Client: My target is a DNA gyrase inhibitor from Rhodobacterales: MAMFPVHIRETSPRRLAALRHTGSFEEIGATFGQICQILEERSLLSQAGCMIGVYWDNPLLAPPGALHSHAGIDLPEAMEIAPPLEELRLSGGRHAVLQYTGPYSGLARAYRYFFSQWLPEAREIQAEGPLIEIYRNAAMETPSDQLVTEICVPLL

My starting design is an 80-residue minibinder: MREERLQEFIEELGEKDPEAARLVKEIVEEKRRKTGGDEERYRKDVRFHVSVIALMFYFEGDEEKLREFLRSLLAELEGR

Predicted complex (target, then binder):
């Protein structure tokens, strides 16, 4: 039995309002906090969609403090994205999508399973492009053991 | 309504960080006042707040960074 479900999908392009995050994977919450404050100041919080982590380095290979990433959130296409927020467009394409259900503290197990077991066994090759984490539901509505996070890894 | 779940989250947070839980309660109260009865806006805004707080709380456990965020957010809501 696979530890986590993984499906290969053609993902859609996304437009994000984003800030750069340099630091450990686990510290990205503080960068989402900075986005939260900016959106609060601009009265745009009610327009925010999914929170999305965008990782430009392989989390298993890069030193923890050297990861380059963005914290991003969906905003409606009509909404202006102004500095210090950056507009980040993700092209989409063929991805392995791992569905992790559980508390965020357990995400490391999902990454280990994907890179150590699923990817070699599926005989797939990771493509260039960012690794994407999509937080599908919210803690306000969902107990921590039922939180859904999608990990999307580009494939050739 | 998800008020019961919000209260459970605040209690869980308070078991490890009572000051953070107190700040979250103040943020929620101030946000309700500031949205002036607009329940949809209140719920969407608090939903986003709690999502960020949960990431910070469940991922890293750096209590000072979480409290710094909460103090800044509360000050913004209070108009400072």
């Amino acid at each position: 039995m696979a530890m986590f479900p993984v499906h290969i999908r053609e993902t859609s392009p996304r437009r994000l309002a984003a800030l750069r995050h340099t630091g450990s994977f686990e510290e990205i919450g503080a960068t989402f906090g900075q986005i939260c404050q900016i959106l609060e100041e601009r009265s745009l919080l009610s327009q925010a969609g999914c929170m999305i982590g965008v990782y430009w380095d392989n989390p298993l290979l890069a030193p923890p403090g050297a990861l380059h990433s963005h914290a991003g959130i969906d905003l409606p296409e009509a909404m202006e994205i102004a500095p210090p927020l950056e507009e980040l467009r993700l092209s989409g394409g063929r991805h392995a999508v791992l569905q992790y259900t559980g508390p965020y503290s357990g995400l490391a197990r999902a990454y280990r399973y994907f890179f150590s077991q699923w990817l070699p066994e599926a005989r797939e090759i990771q493509a260039e492009g960012p690794l994407i984490e999509i937080y599908r539901n919210a803690a306000m509505e969902t107990p921590s053991d039922q939180l859904v996070t999608e990990i999307c890894v580009p494939l050739l | 309504m998800r008020e019961e779940r919000l209260q459970e989250f605040i209690e869980e947070l308070g078991e490890k960080d009572p000051e953070a839980a107190r700040l979250v309660k103040e943020i929620v109260e101030e946000k309700r006042r500031k949205t002036g009865g607009d329940e949809e806006r209140y719920r969407k805004d608090v939903r986003f707040h709690v999502s960020v707080i949960a990431l910070m709380f469940y991922f890293e456990g750096d209590e000072e960074k979480l409290r710094e965020f909460l103090r800044s957010l509360l000050a913004e809501l209070e108009g400072r």

What does the site look like?

Consultant: The target offers a hydrophobic surface including F32, L45, M51 and Y104, bordered by acidic E26, E40 and E41 and a loop around M140. The binder's third helix lies across it, with the first helix beside that loop and the fourth beside target E40. Every structure and binding change I describe is a computational prediction, not an observation.

Client: Does R to Q at binder position 5 do anything to binding at all?

Consultant: Yes, it greatly weakens predicted binding. R5, in the first helix, hydrogen-bonds to the backbone of target A139 and T142 and rests along that loop. With glutamine, no reliable pose emerges, suggesting that arginine's reach or charge matters. R5 stays.

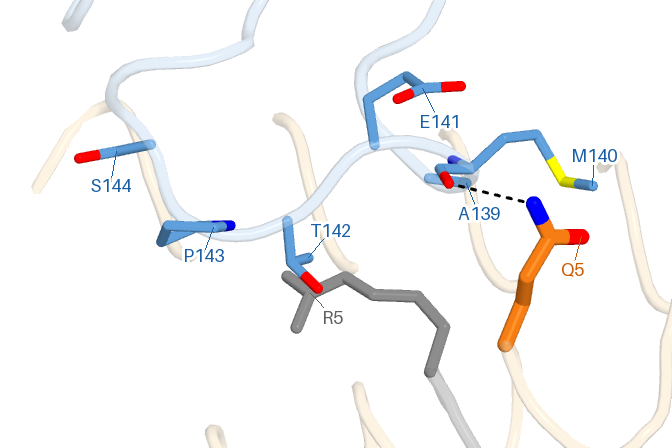
R to Q at position 5, with the old side chain gray, the new one orange and target residues A139 to S144 blue. In every panel, a dashed line is a polar contact in that particular model; the text goes by what most predictions agree on, which may be fewer bonds.

Client: Is the design with R to Q at position 80 worse at binding than the parent sequence?

Consultant: No, it's predicted to be better. The binder's terminal arginine has no lasting contact, whereas glutamine hydrogen-bonds to target E40, which may secure that end. This becomes the parent sequence.

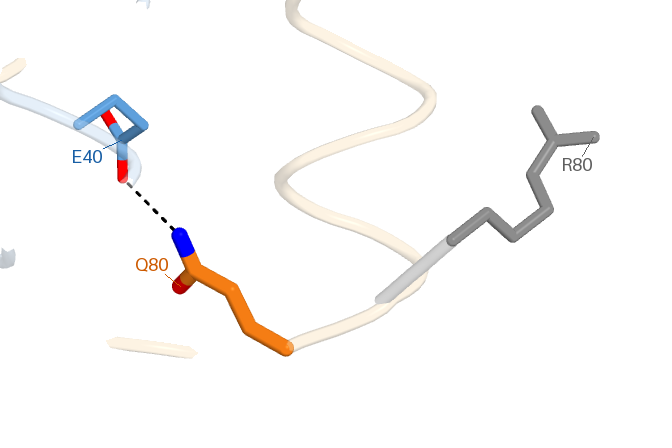
R to Q at position 80 near target E40, with the old binder overlaid on the new pose.

Client: Rate V to I at position 50 plus L to W at position 55 as positive, negative or null for affinity.

Consultant: Strongly negative, by prediction. In the third helix, V50 touches target A139 and M140, while L55 nestles among target F32, M51, Y104 and Y135. The design finds no convincing placement. Crowding is plausible, but either mutation could be responsible, and neither is kept.

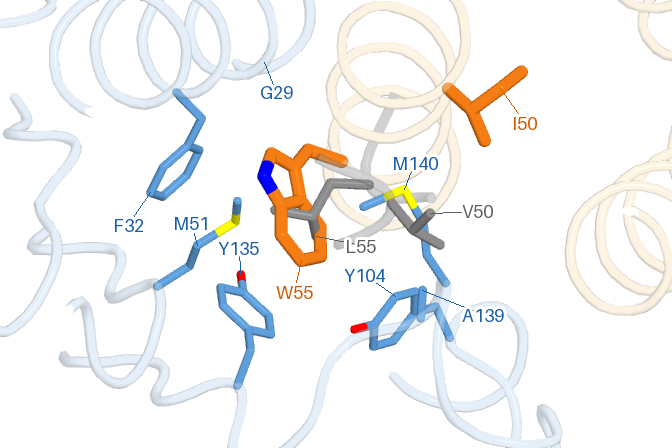
V to I at position 50 and L to W at position 55, with target F32, M51, Y104 and M140.

Client: True or false: R to N at position 2 with S to D at position 51 binds less tightly than the parent sequence.

Consultant: False; it's predicted to bind more tightly. Position 2 only grazes the target either way. S51 also makes little contact, but aspartate meets target M51 and hydrogen-bonds to the A139 backbone. A carboxylate suits a backbone amide, though the two mutations aren't separated here. Both carry forward.

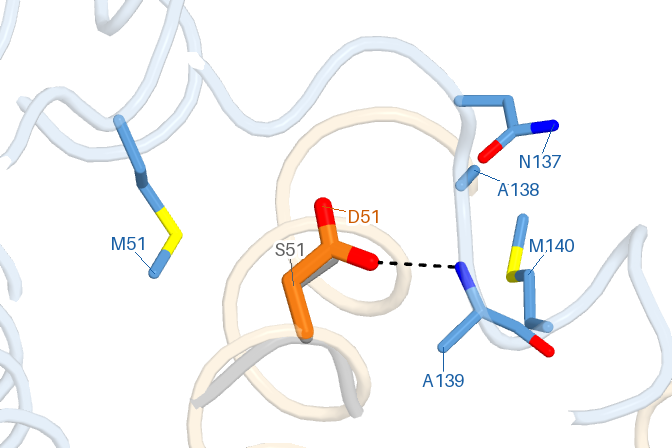
S to D at position 51, beside target M51, A138 and A139.

Client: Take R to Y at position 47, H to I at 49, E to S at 60 and S to K at 72. Do they affect binding?

Consultant: Yes, together they strengthen it in the model. Y47 keeps arginine's contacts with target A138 and M140 and adds a hydrogen bond to E141. I49 stays against target L45 but gives up histidine's bond to E40. S60 removes a negative charge near target E27, perhaps easing repulsion, while K72 retains a backbone hydrogen bond with target Q37. All four join the parent sequence, with no one mutation earning the credit.

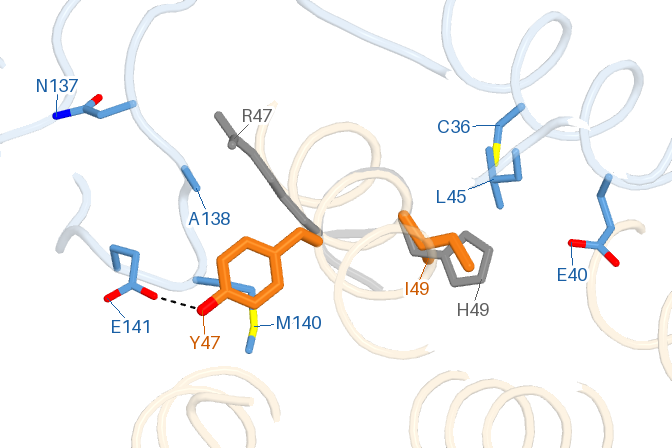
R to Y at position 47 and H to I at position 49, with target E40, L45, M140 and E141.

Client: Is L to K at position 55 worse than this parent sequence?

Consultant: No, predicted binding is comparable. Lysine keeps most of leucine's contacts and hydrogen-bonds to target Y104; its long hydrocarbon stem probably substitutes for leucine. Without a gain, L55 stays.

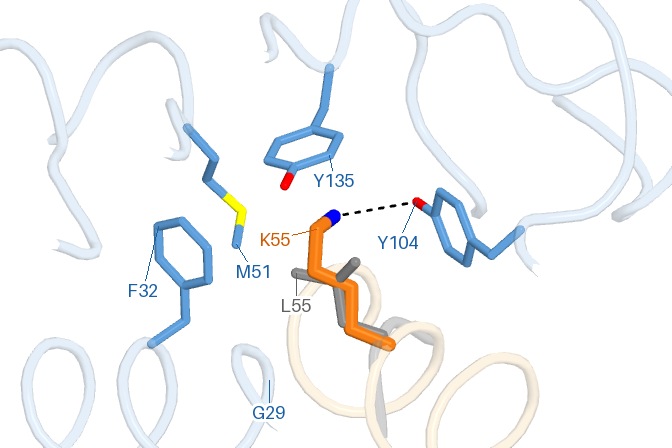
L to K at position 55, among target F32, M51, Y104 and Y135.

Client: How would you rate Y to L at position 58 for affinity?

Consultant: Null, the prediction suggests. Y58, late in the third helix, lies against target Y104 and S144. Leucine merely brushes them, so that packing seems dispensable. The parent sequence stands.

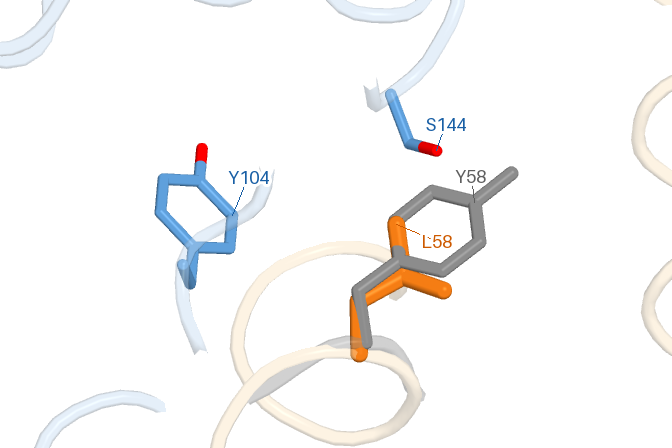
Y to L at position 58, beside target Y104 and S144.

Client: True or false: combining L to N at position 55, F to E at 59, K to I at 72 and Q to M at 80 loosens binding.

Consultant: True, and the predicted loss is large. N55 trades leucine's broad packing for a hydrogen bond to target Y104. E59 loses phenylalanine's contacts with target F25, E26 and L107. I72 touches target Q37 without the former hydrogen bond, and M80 releases target E40. Lost hydrophobic coverage is a likely contributor. None is kept.

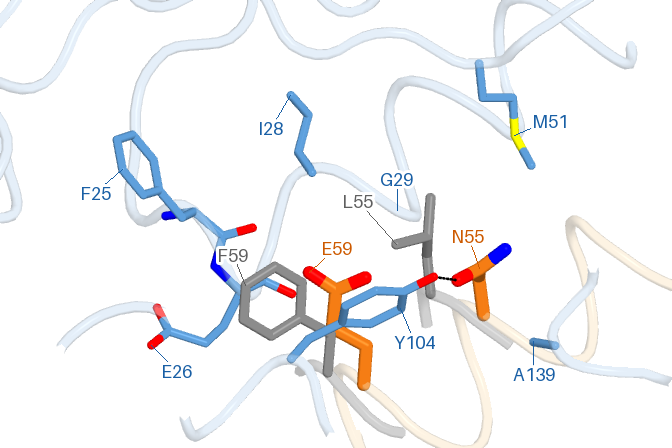
L to N at position 55 and F to E at position 59, with target F25, E26, M51 and Y104.

Client: Does Y to V at position 58 with L to K at position 77 change anything?

Consultant: Yes, modelled binding is much weaker. V58 still touches target Y104 but swaps S144 for S105, and K77 adds a salt bridge to target E40. Meanwhile, backbone hydrogen bonds with target E26 and Q37 disappear, so the binder may sit differently. Both mutations are dropped.

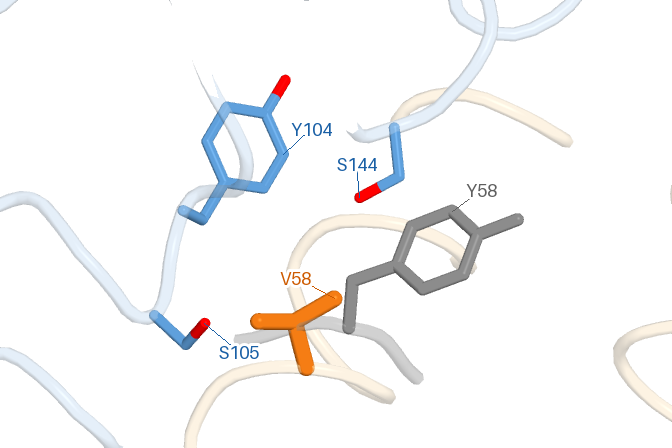
Y to V at position 58, near target Y104, S105 and S144.

Client: Is binding worse with K to H at position 44, D to E at 51, L to Y at 55 and L to Q at 73?

Consultant: Yes, it's predicted to be far worse. The original residues contact target S46, the A139 backbone, the F32 patch and E40, respectively. This design has no dependable pose, so contacts can't identify a culprit. The parent sequence remains.

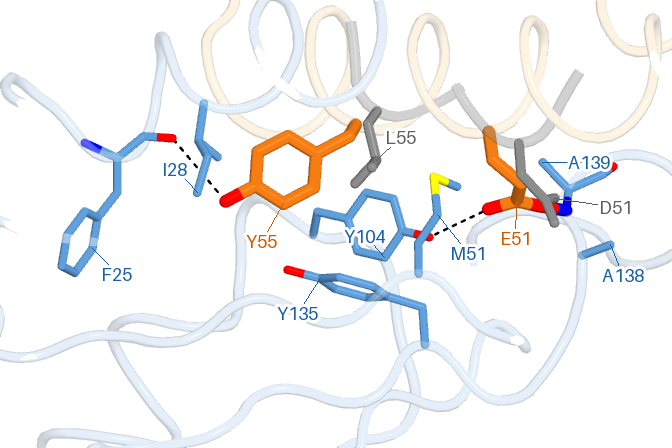
D to E at position 51 and L to Y at position 55, with target M51, Y104 and A139.

Client: Positive, negative or null for D to N at position 51 alone?

Consultant: Negative, according to the model. Asparagine touches target A138 but loses the bond to the A139 backbone. The side chains are similar in size, which suggests that aspartate's charged group is the better acceptor here. D51 stays.

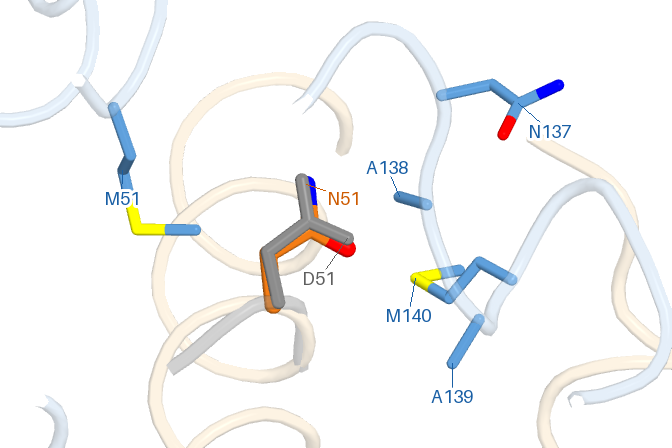
D to N at position 51, beside target A138 and A139.

Client: True or false: K to F at position 31 with V to I at position 50 binds less tightly.

Consultant: True, much less tightly in the prediction. F31, in the second helix, exchanges lysine's salt bridge with target E40 for contact with L45. I50 touches target M140 as valine does, but binder N2 loses its bonds to that loop. Either mutation might be costly, and neither carries forward.

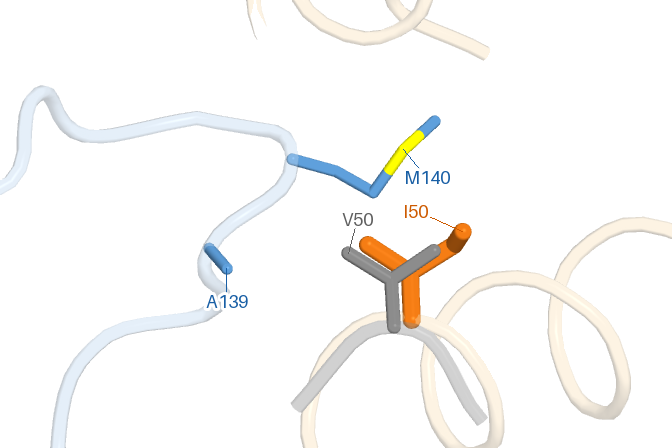
V to I at position 50, against target A139 and M140.

Client: Do L to I at position 55 and F to V at position 59 do anything to binding?

Consultant: Not really; the pair is predicted to be neutral. I55 loses target G29 and F32, and V59 loses target F25 and L107, yet both still reach target Y104. Smaller hydrophobic coverage apparently suffices. The parent sequence is unchanged.

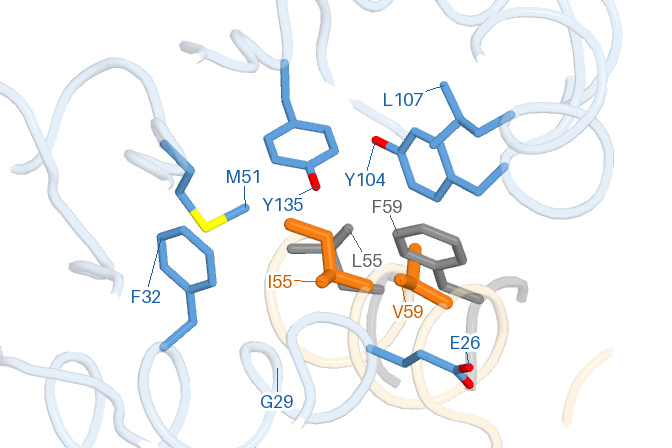
L to I at position 55 and F to V at position 59, with target E26, F32, M51 and Y104.

Client: Is F to M at position 59 worse than the parent sequence?

Consultant: No, their computed binding is comparable. Methionine keeps target E26 and Y104 while losing F25 and L107, so an aromatic ring looks optional. F59 remains.

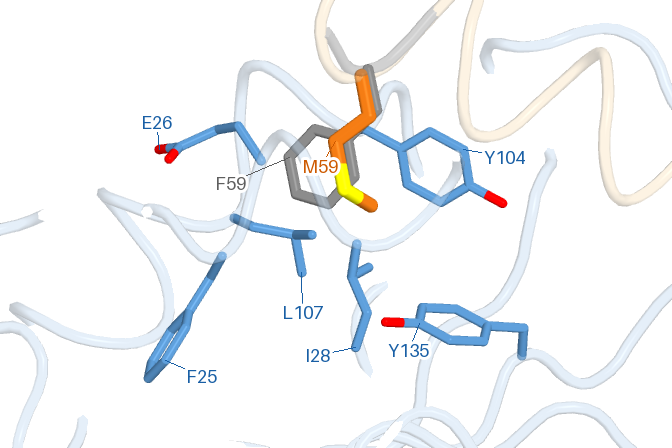
F to M at position 59, among target F25, E26, Y104 and L107.

Client: Rate this set: I to V at position 49, D to E at 51, F to L at 59 and E to Q at 76.

Consultant: Negative for predicted affinity. V49 keeps target L45, E51 keeps the bond to target A139, L59 loses target L107, and Q76 removes a like charge near target E41. Binder N2 and Y47 lose their hydrogen bonds to the target loop. The longer glutamate might displace them, but that isn't isolated. The set is dropped.

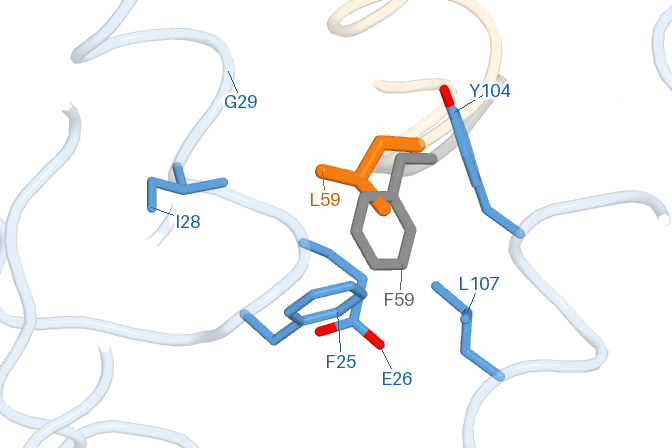
F to L at position 59, near target F25, E26, Y104 and L107.

Client: True or false: R to S at position 41 with Y to F at position 58 weakens binding.

Consultant: False; expected binding is roughly equal. S41 only skims target S46, where arginine rests, and F58 has little of tyrosine's contact with target Y104. These ends of the third helix seem forgiving of this pair, which isn't adopted.

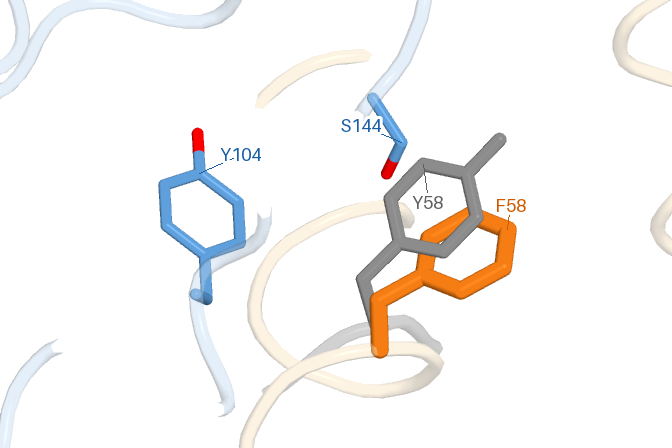
Y to F at position 58, beside target Y104 and S144.

Client: Does G to A at position 79 affect binding at all?

Consultant: Not really, in the model. Neither residue makes sustained target contact from this end of the fourth helix. G79 stays.

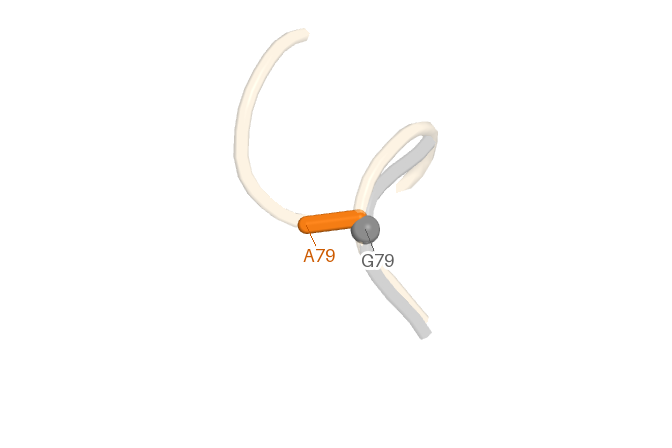
G to A at position 79, with no target residue near enough to draw.

Client: Is the design with K to R at position 31, V to A at 52, L to D at 55 and L to M at 77 a worse binder?

Consultant: Yes, far worse by prediction, with no trustworthy pose. In the parent sequence, K31 and L77 contact target E40, while V52 and L55 cover target F32 and M51. Shrinking one hydrophobic residue and burying a charge in place of another could explain it, though all four mutations come together.

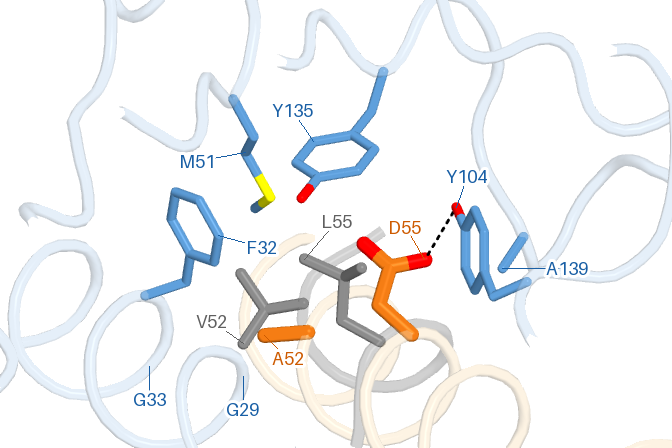
V to A at position 52 and L to D at position 55, with target F32, M51, Y104 and Y135.

Client: Which design is best overall?

Consultant: The current parent sequence, predicted to bind far better than the start, with a confidently modelled interface. It carries N2, Y47, I49, D51, S60, K72 and Q80: MNEERLQEFIEELGEKDPEAARLVKEIVEEKRRKTGGDEERYRKDVYFIVDVIALMFYFSGDEEKLREFLRKLLAELEGQ

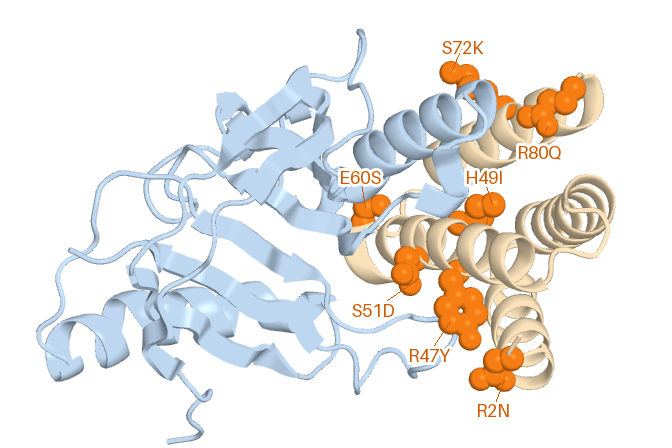
The final complex, with the target pale blue, the binder pale orange and side chains that differ from the start as orange spheres.

Client: So what does this target want from a binder?

Consultant: The predictions favor a hydrophobic helix face with polar anchors around it. Binder F48, V52, L55 and F59 form that face, although F48 is never varied. Position 55 accepts leucine, isoleucine or lysine, and position 59 accepts phenylalanine, methionine or valine.

The clearest anchors, each supported by a single mutation, are binder R5 and D51, which bond to the target loop's backbone, and binder Q80, which bonds to target E40. Binder Y47, I49, S60 and K72 are favored as a group.

The predictions argue against glutamine at 5 and asparagine at 51. Less certainly, because the evidence comes from combinations, they disfavor bulky aromatic or short polar residues at 55, glutamate at 51 or 59, and isoleucine at 50. A new salt bridge or hydrogen bond need not improve predicted binding, so check which existing contacts are lost with it.